Target, a lipocalin-like domain-containing protein from Pseudomonadota: MVSSPWVGRWQGPEGTYLEITGGPGTYSVTVQNLDGPRSFNAKAGTDTLVFERDGVLETIHAGSGPETGMKWLADKRDCLIVKTGEGYCRD

Starting binder, a 92-residue minibinder: MTQKEEMEALKAELRALVAANAPLPGLSSDIQVVKNYILDFLQDAKENGEYPDAELQEEFEKIKGMHRRLKAKILAHARRVRARRLGLPPNQ

The predicted pose of the binder on its target:
């Protein structure tokens, strides 16, 4: 893993989450949204995790709540961000 | 109808549109973002309460605009899939 602290569950609004399991060479990313959880194989990059979702390579990076662009998350400090509008936080 | 009630309706409509027209592989990212903004609005409204009306109205209108544009894309995709099954040009 780019970082073992990323392993576990990261919370979004209304019960959404992003969960990272596994380890070096075999990470898995699970994203729960309105339509139930979906899991993807992920690979570590430079300070990132990369997975493919519906033909698009998505890159997860660490950041703060304001960087998510999501109002409910704006006061969180420790977040994983897929893109503006899709973030998951612990604090 | 309150903004919260209208946002709940947009949530339900988006879920129904996606369910009726899946798979939507070219729209997955757009769908995820709109879902997240709707859920973000609902959670924030539930927990924080007293925001200035103008600020809530601006965020509400932004999300409605995003939802409207996404709905149009989903329906256009559905028309293309139907036309393809019927052997018609893609823009019918």
């Amino acid at each position: 893993m780019v970082s073992s602290p990323w392993v576990g569950r990261w919370q979004g609004p209304e019960g959404t989450y992003l969960e990272i399991t596994g380890g070096p060479g075999t990470y898995s990313v699970t994203v729960q949204n309105l339509d139930g959880p979906r899991s993807f194989n992920a690979k570590a990059g430079t300070d990132t995790l990369v997975f493919e979702r519906d033909g698009v390579l998505e890159t997860i990076h660490a950041g703060s709540g304001p960087e998510t662009g999501m109002k409910w998350l704006a006061d969180k400090r420790d977040c994983l961000i897929v893109k503006t509008g899709e973030g998951y936080c612990r604090d | 109808m309150t903004q919260k009630e209208e946002m709940e309706a947009l949530k339900a409509e988006l879920r129904a549109l996606v369910a009726a027209n899946a798979p939507l592989p070219g729209l997955s990212s757009d769908i995820q973002v709109v879902k997240n903004y709707i859920l973000d609005f609902l959670q924030d409204a539930k927990e924080n309460g007293e925001y200035p009306d103008a600020e809530l109205q601006e965020e509400f209108e932004k999300i409605k605009g995003m939802h409207r544009r996404l709905k149009a894309k989903i329906l256009a995709h559905a028309r293309r899939v139907r036309a393809r099954r019927l052997g018609l040009p893609p823009n019918q």

The target's site ran from P13 and E14 across two loops, N33–D35 and T84–G85, to a helix bearing K71 and W72. The binder lay against it mainly through helix 2, with helix 1 and a loop at the edges. All structures and effects here are computed predictions, and none has been confirmed by experiment. Each design mutated the baseline, the best binder up to that point, and only improvements were carried forward.

In the model, E47L+E55W appeared to leave the binder worse at binding the target. Binder E47 had hydrogen-bonded to target W72, which leucine cannot do, while E55 had only grazed target K71. The variant had no reliable pose, leaving the cause open.

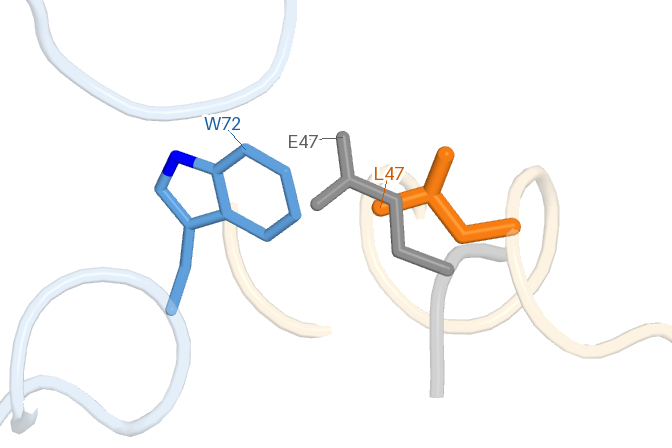
E47L beside target W72, with the old side chain gray, the new one orange and target residues blue. Here and below, any dashes link polar atoms that lie close in one sampled model; the discussion ignores those that don't recur across predictions.

Introduced into the baseline, K11L+Q32Y produced a predicted loss in binding. Binder K11 had rested on target L34, and Q32 had hydrogen-bonded to target N33. The model could not place the variant with confidence, so neither mutation could be singled out.

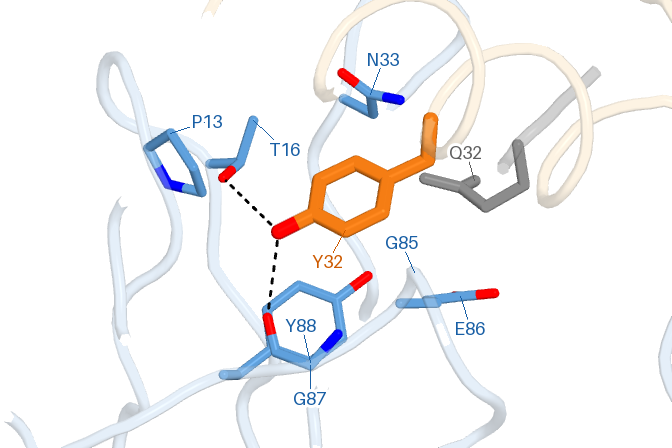
Q32Y among target P13, T16, N33, E86 and Y88.

P25R+V33I made the binder bind no differently, as far as the model could tell. The arginine reached target D54, and isoleucine lay against target K83 as valine had. Packing gained by binder K35 and N36 may have been offset by losses at Q32 and D44.

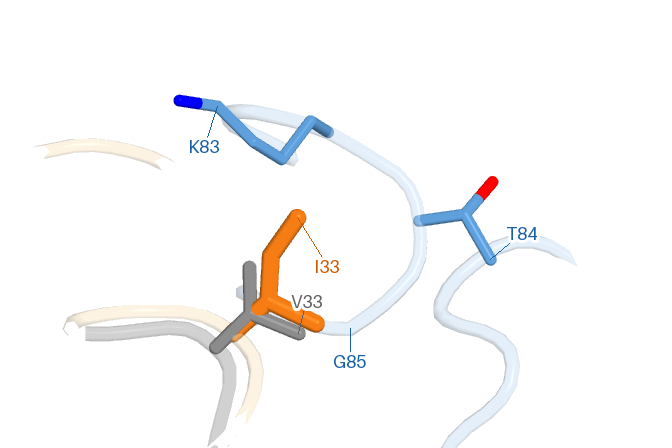
V33I near target K83, T84 and G85.

R15E+Q32Y+Q43H+E47L, compared with the baseline, was predicted to roughly preserve affinity. The pose shifted. Binder Y32 spread across target T16, N33, M70, E86 and Y88, and H43 settled on target K71 and W72. Against that, binder E15 gave up the salt bridge to target D35 and sat near the like-charged target E14, while L47 lost hold of target W72. Gains and losses plausibly cancelled.

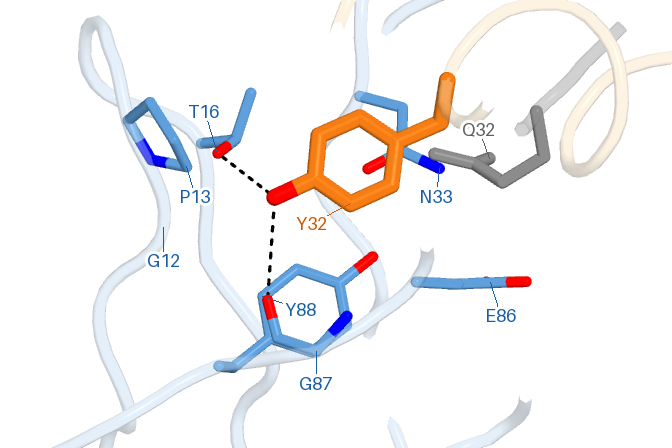
Q32Y with target P13, T16, N33, G87 and Y88.

Q32R+N36Y appeared to leave the modelled binder worse at binding. Binder Q32 and N36 had hydrogen-bonded to target N33 and the backbone of target G85, respectively. Larger side chains may have fitted poorly, though no dependable pose emerged to show it.

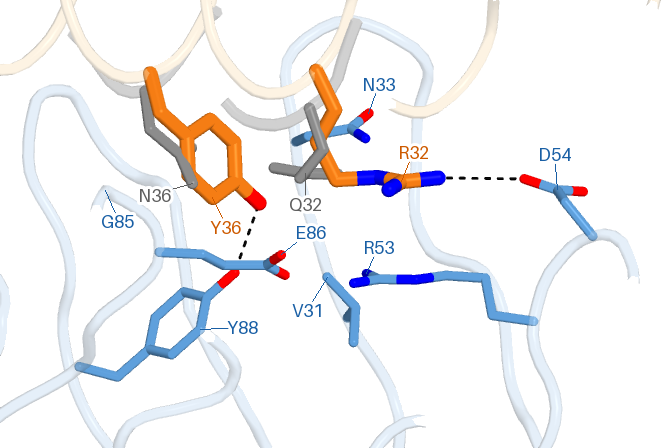
Q32R and N36Y near target N33, R53, G85 and E86.

R15P+V18I+Q32L+E47P produced a loss in computed binding, with no trustworthy pose. It removed the side chains that bonded to target D35, N33 and W72. Proline within binder helix 1 may also have disturbed the fold.

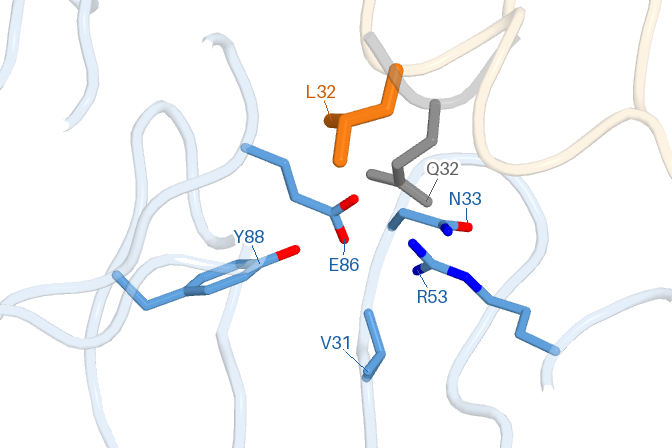
Q32L near target N33, R53, E86 and Y88.

S28P+E47D made the binder bind worse in the prediction, and its placement was uncertain. Proline lacks the hydroxyl with which serine can bond to target D54, and aspartate has less reach toward target W72 than glutamate. Either could have mattered.

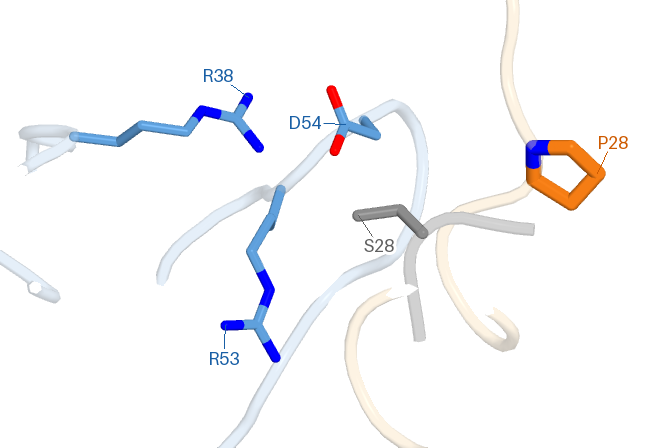
S28P laid onto the earlier pose, near target R38, R53 and D54.

R15E+D40N was predicted to reduce affinity and gave no settled pose. Binder D40 had hydrogen-bonded to the backbone of target K71 and W72. A carboxylate suits exposed backbone amides, so neutralizing it may have hurt, but the salt bridge from binder R15 went too.

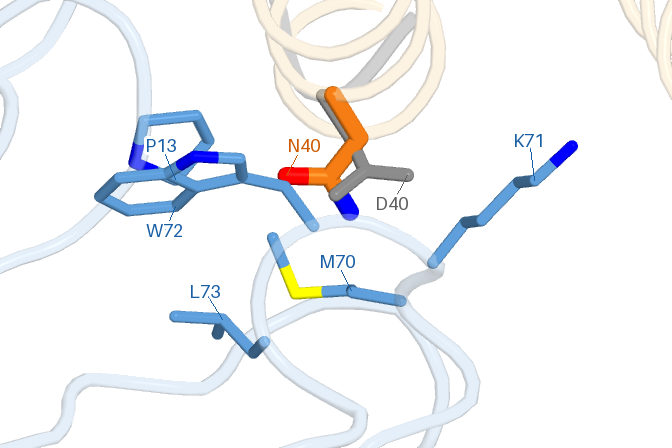
D40N laid onto the earlier pose, near target P13, M70, K71 and W72.

In the model, K35F+Q43H appeared to leave the binder far better at binding, and it became the baseline. Binder position 35 traded a salt bridge with target D35 for an aromatic ring against target E14 and L34. Binder H43 left target P13 and E14 to pack on target K71 and W72. The pose shifted, and binder K11 and R15 both formed salt bridges with target E14. Covering the leucine and pairing the glutamate probably helped, although neither mutation was tried alone.

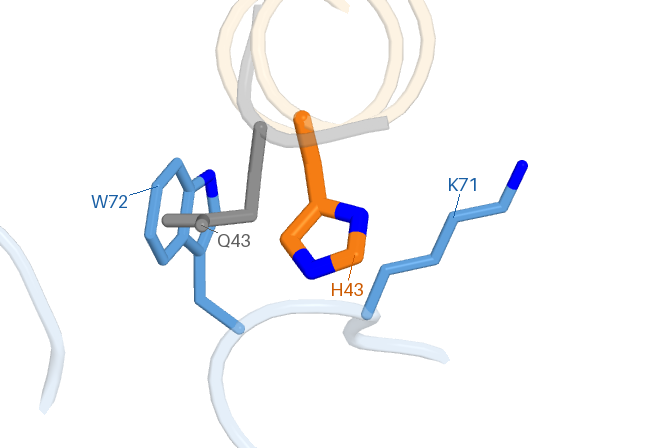
Q43H against target K71 and W72, with the old binder laid onto the new pose.

Introduced into this baseline, S28F+V33A produced a predicted loss in binding. In the shifted pose, binder S28 had hydrogen-bonded to target D35 and R38. Phenylalanine instead packed against target N33 and R53, apparently a poor trade, while alanine lost valine's faint touch on target T84.

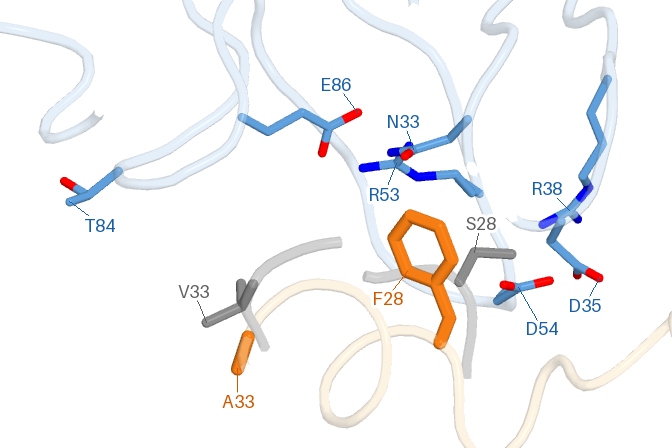
S28F and V33A near target N33, D35, R38, R53 and T84.

K11R+Q32L+F35Y+D40V made the binder bind far worse by prediction, with no credible pose. Valine could not keep the hydrogen bond from binder D40 to the backbone of target K71. That was one plausible cause, but the partners of target E14, L34 and N33 changed as well.

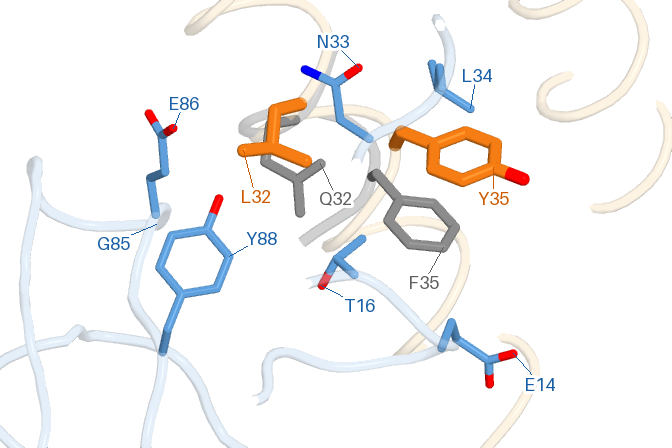
Q32L and F35Y near target E14, N33, L34 and E86.

G26N+D44Y, compared with the baseline, was predicted to reduce affinity sharply. Tyrosine still lay against target K71 but lost aspartate's salt bridge. Binder N26 only brushed target D54, where glycine had made a backbone hydrogen bond. Both polar links may have counted.

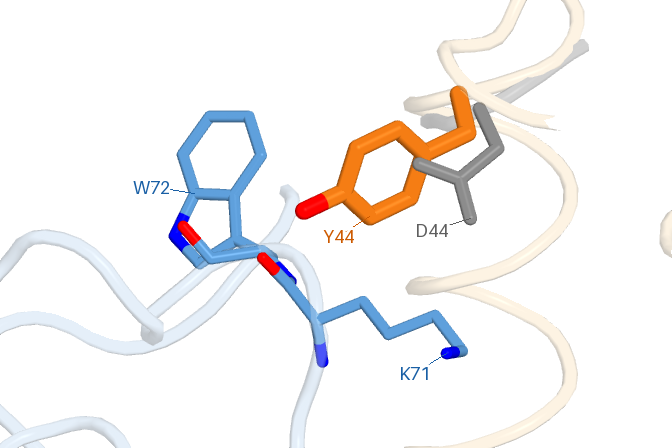
D44Y beside target K71 and W72, with the old binder laid onto the new pose.

Q32Y+V33I+L56K+E58R appeared to leave the modelled binder better at binding, and all four mutations entered the baseline. Binder Q32 had packed only against target N33 and E86. Tyrosine added target P13, T16, M70 and Y88, with hydrogen bonds to target T16 and the G87 backbone, while binder I33 packed on target K83 and G85. Binder K56 sat near the like-charged target K71, and R58 made no lasting contact. The tyrosine's fit was the likeliest explanation, though it had brought no net gain alongside other mutations earlier.

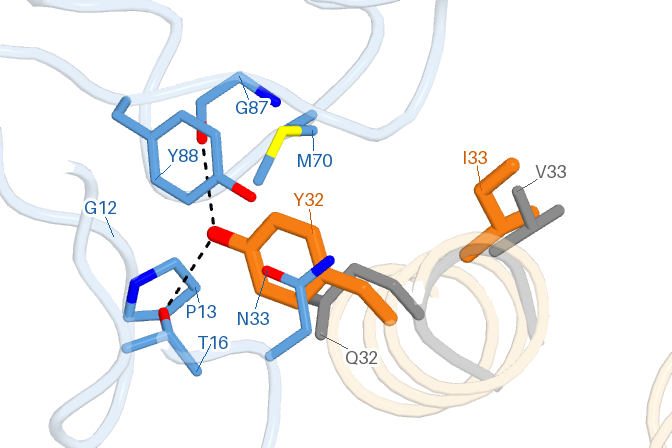
Q32Y and V33I with target P13, T16, N33, M70, G87 and Y88.

K4Y+K11L+K56V+R58A produced a large loss in computed binding, despite removing the like charge near target K71. Binder L11 lost lysine's salt bridge to target E14, and R15 lost its hydrogen bond to that residue's backbone. Positions 4 and 58 stayed clear of the target, so suspicion fell on K11L.

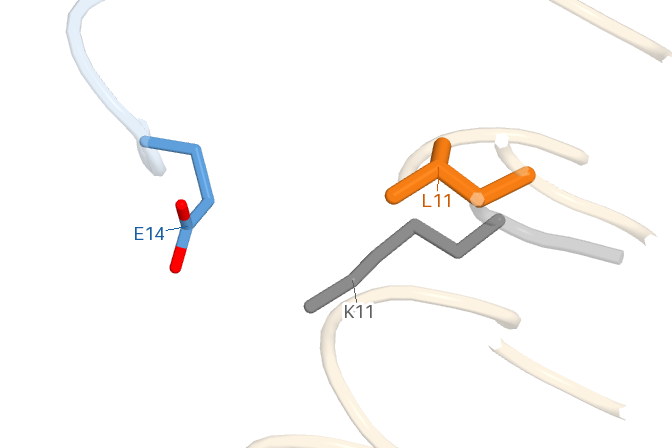
K11L beside target E14.

R15Y+V18N+N36G+D40T made the binder bind far worse in the model, which found no convincing pose. The replaced side chains had paired with target E14, packed on target L34, and bonded to the backbone of target G85 and K71. Too much changed to assign blame.

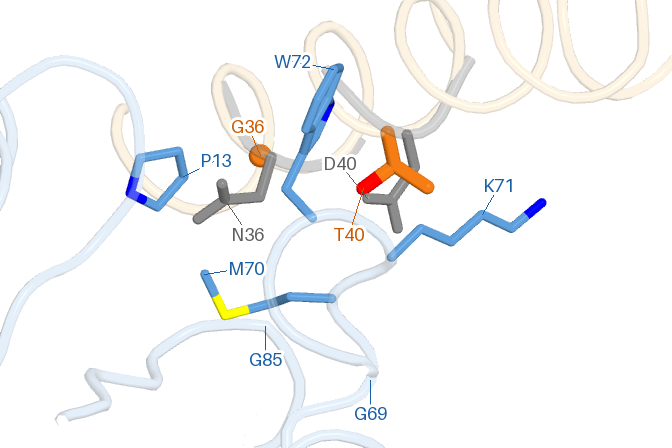
N36G and D40T laid onto the earlier pose, near target M70, K71, W72 and G85.

A22R+S28L+S29T+D44S was predicted to reduce affinity greatly, and the pose was unresolved. Leucine could not replace the hydrogen bonds from binder S28 to target D35 and R38, nor serine the charge facing target K71. Binder S29's bond to target E86 may also have suffered.

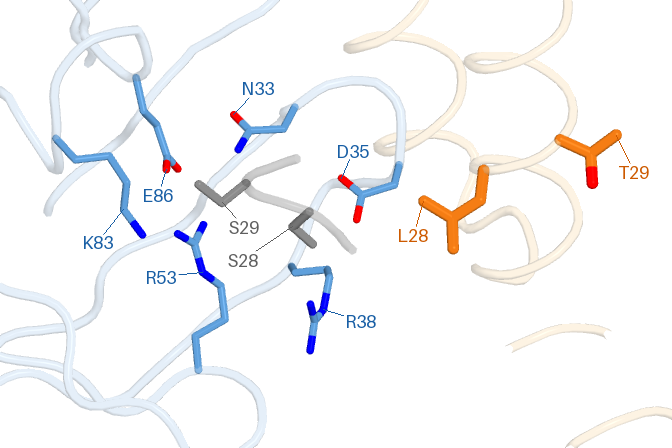
S28L and S29T laid onto the earlier pose, near target D35, R38, R53 and E86.

In the model, A22S+F35Y+D44E+K56G appeared to leave the binder worse at binding. Binder Y35 kept its packing and added a hydrogen bond to target E14, but R15 lost its bond to that residue's backbone. Binder E44 touched target K71 without a salt bridge, suggesting that side-chain length mattered as well as charge.

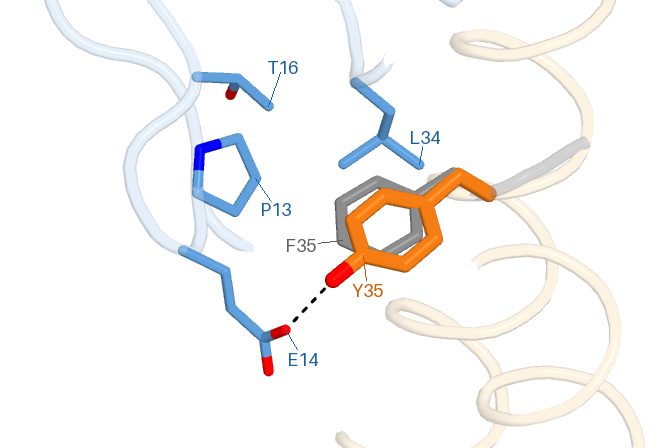
F35Y near target P13, E14, T16 and L34.

Introduced into the baseline, K11L+A22R produced a large predicted loss in binding. The arginine merely skimmed target L34, D35 and G36. Binder L11 again let go of target E14, and R15 lost contacts with target E14 and L34. This repeat strengthened the case for lysine at binder position 11.

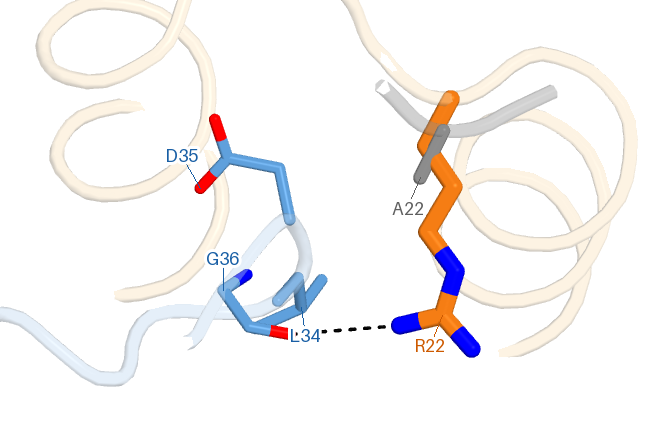
A22R near target L34, D35 and G36.

L24N+G26N+S28Q+D44E made the binder bind far worse by prediction, with no reliable pose. Binder G26 had bonded to target D54, S28 to target D35 and R38, and D44 to target K71. All three replacements were polar but larger, so size may have mattered.

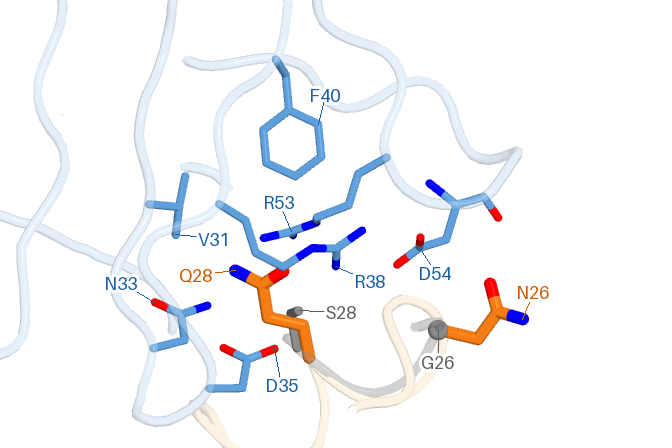
G26N and S28Q laid onto the earlier pose, near target D35, R38, R53 and D54.

The best design carried Q32Y+V33I+K35F+Q43H+L56K+E58R. It was predicted to bind far better than the starting binder, with a confidently modelled interface.

Final binder: MTQKEEMEALKAELRALVAANAPLPGLSSDIYIVFNYILDFLHDAKENGEYPDAEKQREFEKIKGMHRRLKAKILAHARRVRARRLGLPPNQ

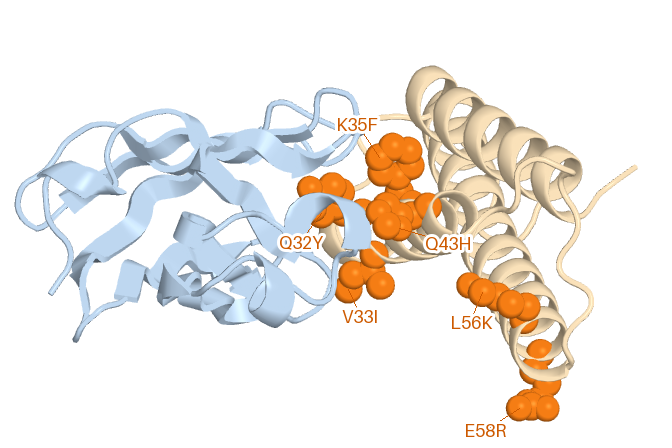
The final complex, with the target pale blue, the binder pale orange and side chains that differ from the start as orange spheres.

For this target, the predictions favored three rings on binder helix 2: Y32 packed between target P13, M70 and Y88 and hydrogen-bonded to target T16 and G87, F35 over target E14 and L34, and H43 against target K71 and W72. Binder I33 added packing on target K83 and G85. Around these, they favored positive charges at binder K11 and R15 for target E14, and short acids at binder D40 and D44 for the backbone and charge of target K71. Small binder residues completed the hydrogen bonding: G26 to target D54, S28 to target D35 and R38, S29 to target E86, and N36 to target G85. The contacts gave no reason to prize binder K56 or R58.

The predictions argued against leucine at binder position 11, larger residues at 26 and 28, and replacing either aspartate, even with a close relative. Every mutation came in a group, so these preferences remain inferences.